Interviewer: How can a nanobody hold a surface that mixes greasy side chains, exposed backbone and charged groups? The target is ribonuclease P protein subunit p14 from Gadoidei.

Its sequence is: MQPAIFERVVVKNSPVYQYMKVSLVLEHVQTKLTAVELKHLITTGLKSLYGEVGAAFPFDLLTFEEDTLTAVLRVYSRGLVRLWSSLTLLGFFQQQRCAFRVLQVSPYLLSLTGNSRDLTLD

The starting nanobody is: EVQLVESGGGLVQAGESLRLSCAASGSIANAAEAGWYRQPPGKQREGVAAIDDLGYTDYAESVKGRFAISKANAKNTVYLQMNSLRPEDTAVYYCKVIIDYREYWGQGTQVTVSS

Designer: It has to cover nonpolar surface while finding partners for the polar groups it buries. Every structure and outcome here is computed, and no affinity is measured. Numbering runs sequentially along each chain, with no antibody scheme.

Interviewer: Is the D58→V mutant predicted to bind the target more strongly?

Designer: No, it appears to bind far more weakly. D58, in the binder's CDR2 loop, rests against target L110 and hydrogen-bonds to the backbone of L109 and L110. Valine cannot make such bonds, which may explain the drop, but the mutant's placement is too uncertain to interpret.

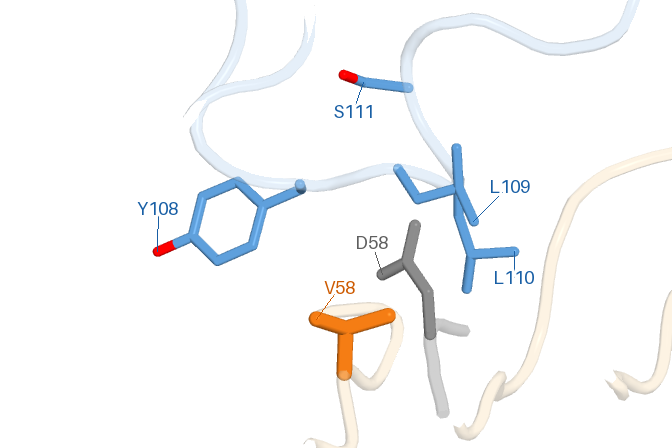
D58→V beside target Y108, L109, L110 and S111, with the old side chain gray, the new one orange and target residues blue. Here and below, any dashes link polar atoms that lie close in one sampled model; the text follows the consensus of the predictions, so the two can differ.

Interviewer: If you tried D58→E, what outcome would you anticipate?

Designer: A predicted improvement. Glutamate keeps the backbone bonds and the L110 contact, and also reaches target Y108. Its extra methylene probably adds packing while preserving the acid's role. This becomes the parent sequence, on which the next mutation is made.

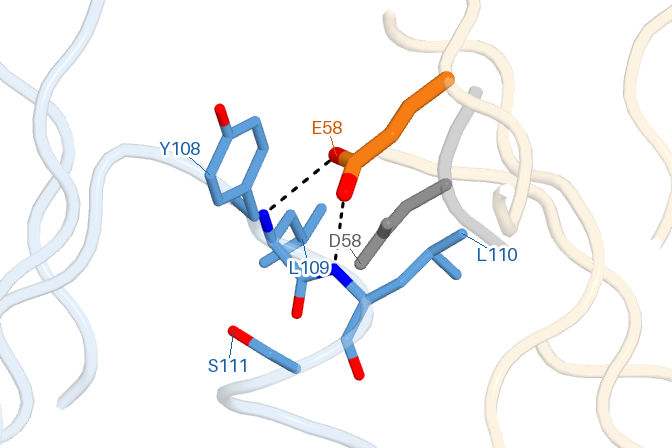
D58→E beside target Y108, L109, L110 and S111.

Interviewer: Could D52→N cost the binder some of its grip?

Designer: No, the modelled grip stays about as before. D52, also in CDR2, forms a salt bridge with target R74, whereas neutral asparagine only grazes R74 and Y17. The neighboring binder acid, D53, may be enough to satisfy the arginine. We keep D52.

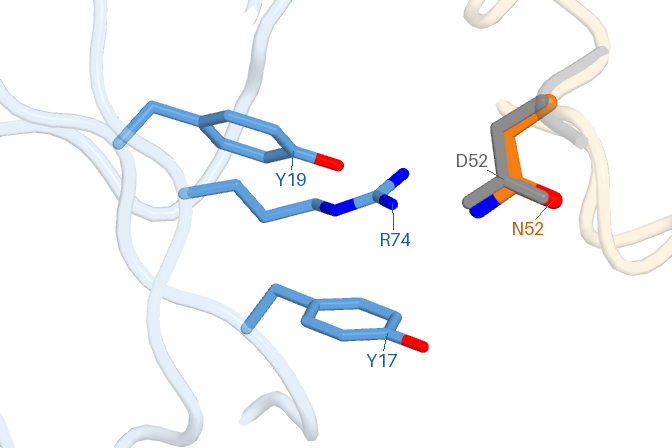
D52→N near target Y17, Y19 and R74.

Interviewer: Is L54→M predicted to bind more strongly?

Designer: No, it appears comparable. This CDR2 leucine only brushes target Y17, and methionine brushes Y17 and Y76. Exchanging one loosely held hydrophobic chain for another seems to matter little, so leucine stays.

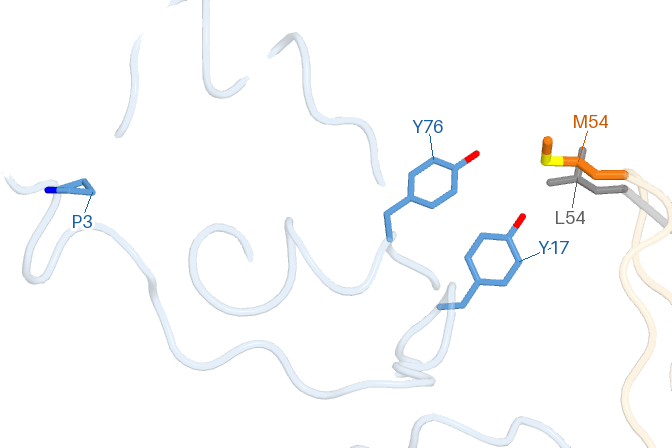
L54→M near target P3, Y17 and Y76.

Interviewer: What would you anticipate from L54→A + Y101→L?

Designer: A predicted decline. Alanine makes no lasting contact. In CDR3, Y101 lies against target A35, L61 and T63, and its backbone bonds to that of F64. Leucine keeps that bond and gains L62, but loses A35. Binder Y37 and W105 also lose packing against target T113 and L119, respectively. Losing the ring may matter, but the two mutations cannot be separated, and neither is kept.

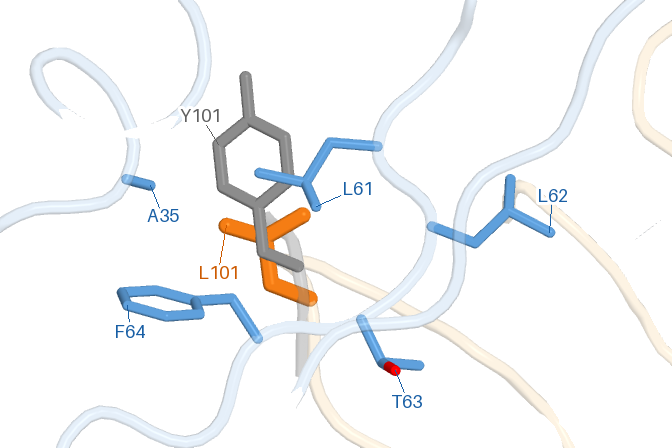
Y101→L beside target A35, L61, L62, T63 and F64.

Interviewer: Could E103→T loosen the grip?

Designer: No, the predicted grip tightens. In CDR3, E103 only skims target T63 and T113, and threonine skims just T63, so the contacts don't explain the gain. Removing an unpartnered charge from the interface's edge might help. T103 joins the parent sequence.

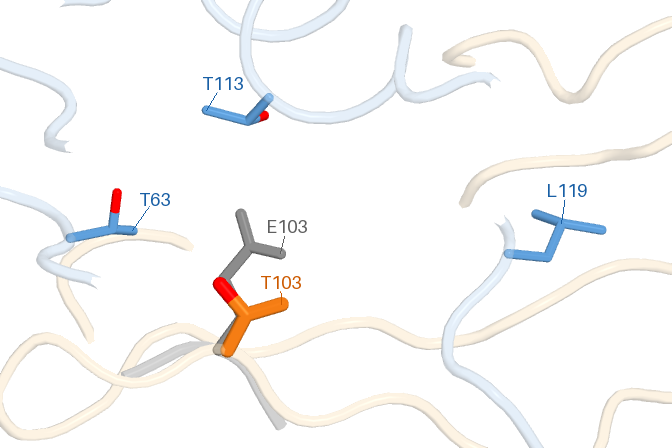
E103→T near target T63, T113 and L119.

Interviewer: With T103 present, is D52→N predicted to bind more strongly?

Designer: No, it appears to bind more weakly. Again the salt bridge to target R74 gives way to glancing contact with R74 and Y17. Since the same local change was neutral earlier, the bridge's value seems uncertain or dependent on context. D52 stays.

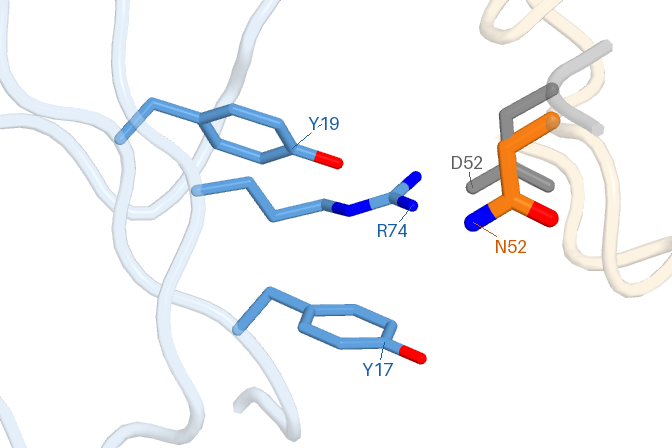
D52→N in the T103 background, near target Y17, Y19 and R74.

Interviewer: What outcome would you anticipate for E58→Q?

Designer: A decline in predicted binding. Glutamine still lies against target Y108, L109 and L110, but its backbone bonds go to P107 and L109 instead of L109 and L110. Binder A32 gains contact with target L62, evidently without compensating. The two side chains are similar in size, so I infer that this helical backbone prefers a charged hydrogen-bond acceptor. E58 remains.

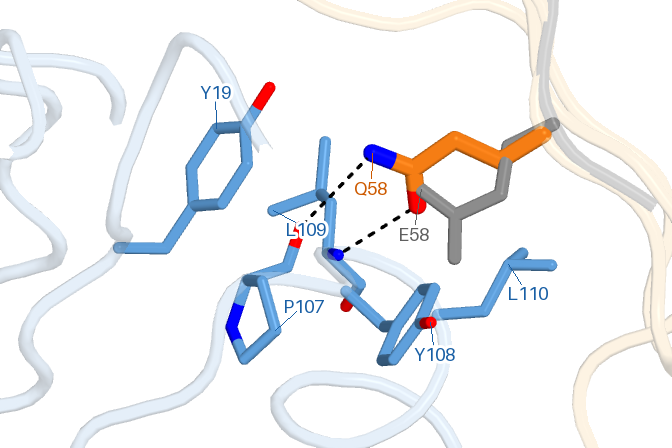
E58→Q near target Y19, P107, Y108, L109 and L110.

Interviewer: Could A32→F + E33→R cost some grip?

Designer: Yes, the predicted grip loosens drastically. In the parent sequence's CDR1, A32 is just within reach of target L62 and R74, and E33 leans on L109. The mutant has no reliable modelled arrangement. Phenylalanine might crowd the site, or arginine might repel R74, but neither can be singled out. Both are dropped.

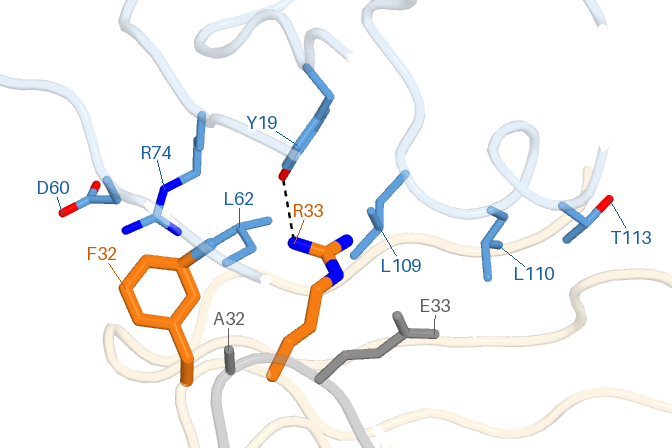
A32→F + E33→R near target Y19, D60, L62, R74, L109, L110 and T113.

Interviewer: Is D53→A predicted to bind more strongly?

Designer: No, it appears far weaker. Alanine removes the carboxylate that pairs with target R74, and the binder can no longer be placed with confidence. That suggests this salt bridge is an anchor, so D53 stays.

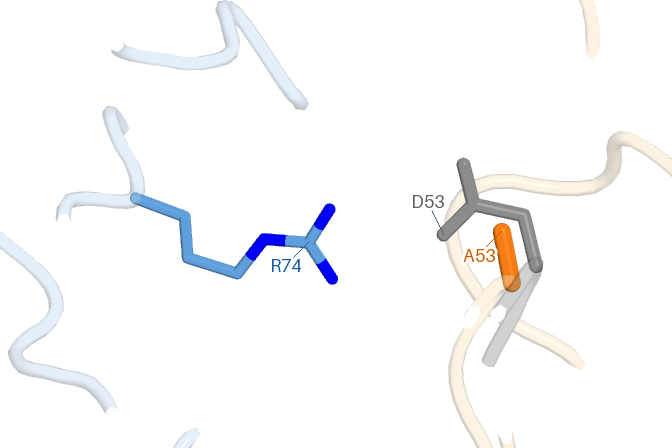
D53→A near target R74.

Interviewer: If you tried A32→P + L54→H, what would you anticipate?

Designer: A predicted improvement. Proline settles against target L62, which alanine hardly reached, and its ring may also stiffen CDR1. Histidine only grazes target Y17 and R74, where leucine makes firmer contact in this parent sequence. The pair shares the credit, and both mutations are carried forward.

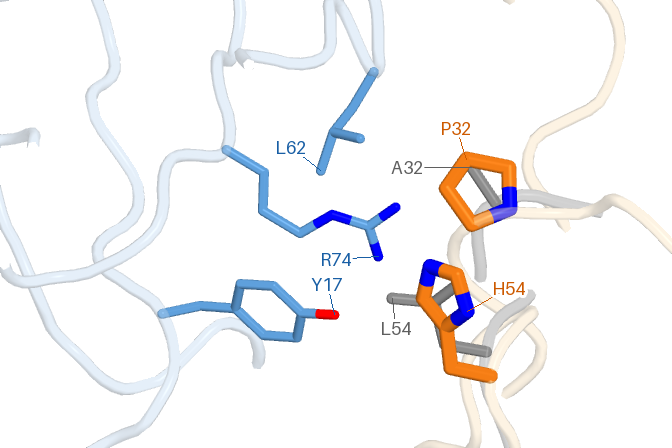
A32→P + L54→H near target Y17, L62 and R74.

Interviewer: Could P32→A + D52→N loosen the grip?

Designer: No, the predicted grip stays about the same, though the binder shifts. Alanine gives up target L62 and bonds to R74 through its backbone, while N52 loses the salt bridge. Binder E58 loses packing against L109. Meanwhile, binder E33 pairs with R74, hydrogen-bonds to Y19 and contacts L62, so one acid may be substituting for another. This also cautions against crediting proline alone for the previous gain. The parent sequence stands.

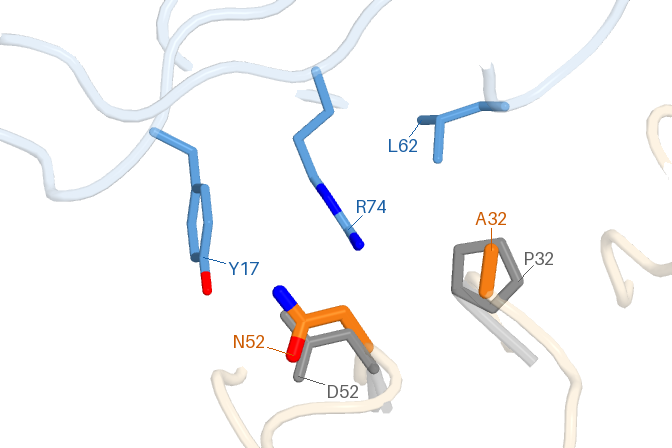
P32→A + D52→N near target Y17, L62 and R74.

Interviewer: Is H54→R predicted to bind more strongly?

Designer: No, it appears comparable. Where histidine makes only light contact, arginine lies against target Y17, hydrogen-bonds to Y17 and Y76, and forms a salt bridge with D60. It also brings positive charge close to R74, and that repulsion may cancel the gains. H54 stays.

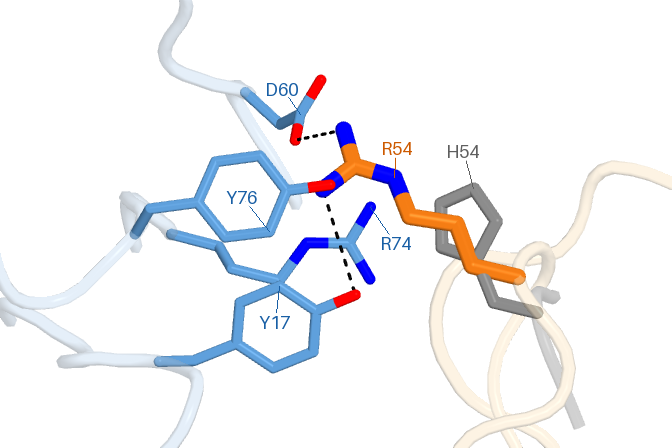
H54→R near target Y17, D60, R74 and Y76.

Interviewer: What would you anticipate from Y101→I?

Designer: A predicted decline. Isoleucine keeps the backbone bond to target F64 and the T63 contact, but trades A35 and L61 for L62. Like leucine earlier, it misses A35, and this time no other mutation is involved. Tyrosine's long, flat side chain probably spans from strand to helix in a way these shorter ones cannot. Y101 stays.

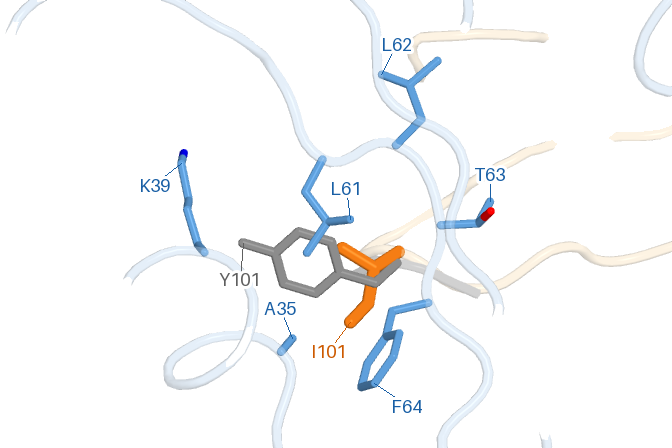
Y101→I near target A35, K39, L61, L62, T63 and F64.

Interviewer: Could D52→W cost some grip?

Designer: Yes, the modelled grip loosens greatly. Tryptophan hydrogen-bonds to target Y19 and lies against Y19 and L109, but the R74 salt bridge is gone. Asparagine loses that bridge at much less cost, so bulk is the likelier problem. We keep D52.

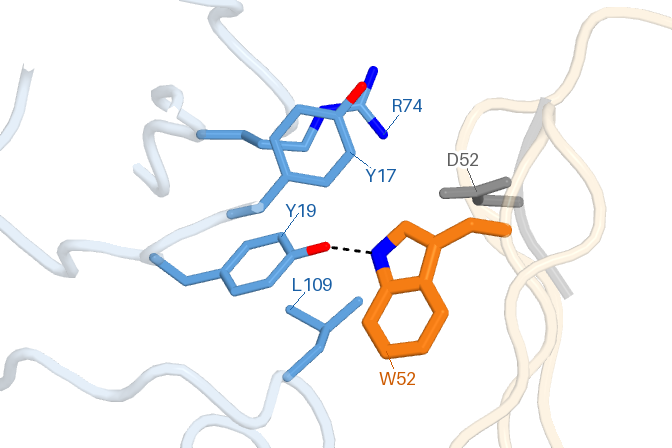
D52→W near target Y17, Y19, R74 and L109.

Interviewer: Is A50→W predicted to bind more strongly?

Designer: No, it appears weaker. Both side chains contact target L110 from CDR2, and binder E33 even gains a salt bridge to R74. The contacts don't explain the loss, though a large ring may fit poorly where a methyl group suffices. A50 remains.

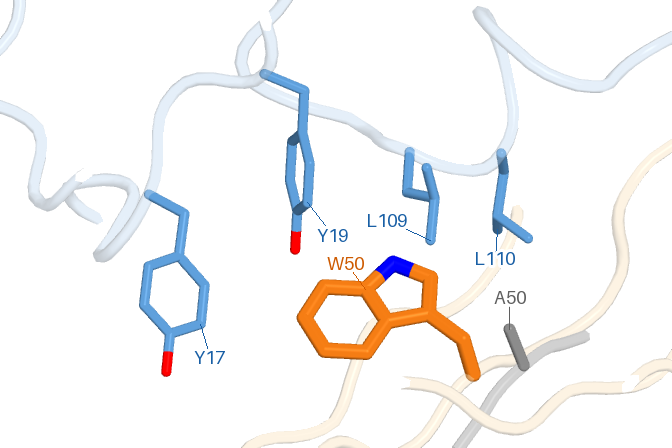
A50→W near target Y17, Y19, L109 and L110.

Interviewer: What would you anticipate from D52→N alone, with P32 and H54 present?

Designer: Essentially no predicted change. The bridge to target R74 again becomes faint contact with R74 and Y17. Across these backgrounds, asparagine is usually tolerated but never helps, so aspartate stays.

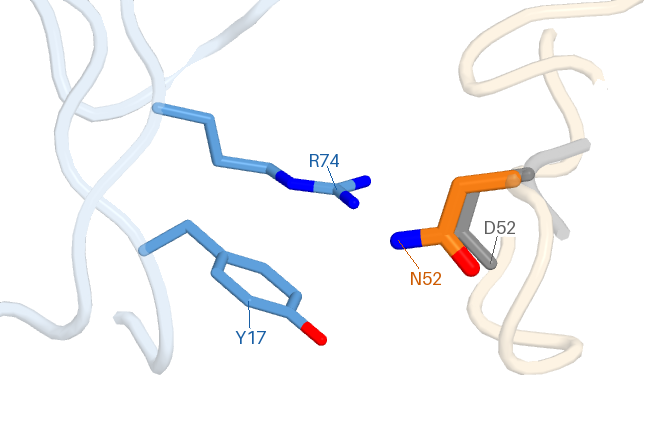
D52→N in the P32 and H54 background, near target Y17 and R74.

Interviewer: Could D53→G cost the binder some grip?

Designer: Yes, the predicted grip loosens sharply. Glycine loses the R74 salt bridge and has no stable contact with the target. Binder R45 and Y94 pick up target S116 and L121, respectively, without rescuing it. Glycine may loosen the loop, but alanine's similar outcome points to the missing acid. D53 is retained.

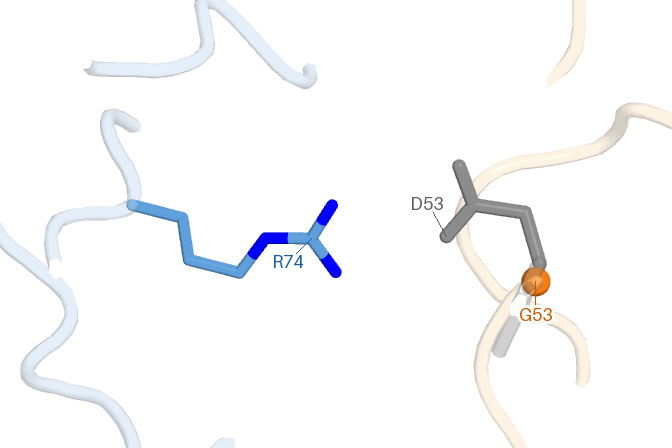
D53→G near target R74.

Interviewer: Which design comes out best overall?

Designer: The one carrying A32→P + L54→H + D58→E + E103→T. It is predicted to bind far better than the start, with a confidently modelled interface.

Its sequence is: EVQLVESGGGLVQAGESLRLSCAASGSIANAPEAGWYRQPPGKQREGVAAIDDHGYTEYAESVKGRFAISKANAKNTVYLQMNSLRPEDTAVYYCKVIIDYRTYWGQGTQVTVSS

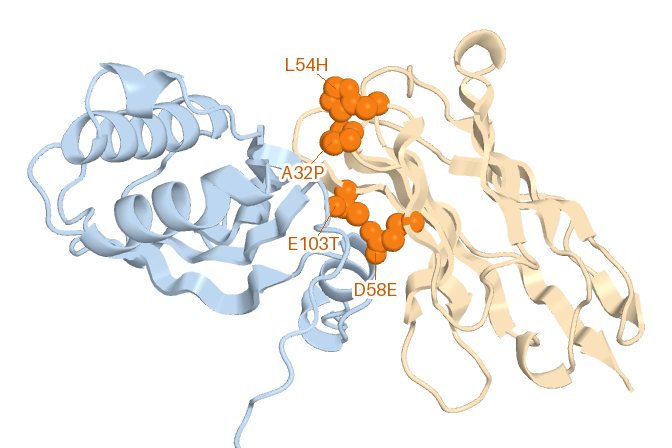
The final complex, with the target pale blue, the binder pale orange and side chains that differ from the start as orange spheres.

Interviewer: So what does this target want from a binder?

Designer: The predictions favor an acid at binder position 53 to meet target R74, and another at 58, preferably glutamate, to bond with the L109 and L110 backbone. They favor tyrosine at 101, spanning target A35, L61 and T63, and small residues at 50 and 52, with aspartate the safer choice at 52. Threonine is preferred to glutamate at 103, and P32 with H54 helps as a pair, although 54 tolerates varied chemistry. Binder Y37, R45, K96, I98 and W105 also contact the target in the final model, but their preferences are untested.

The predictions argue against removing the acid at 53 or 58, putting tryptophan at 50 or 52, replacing Y101 with a branched aliphatic residue, or combining F32 with R33. They also suggest that extra contacts are of little use when they bring crowding or a like charge near target R74.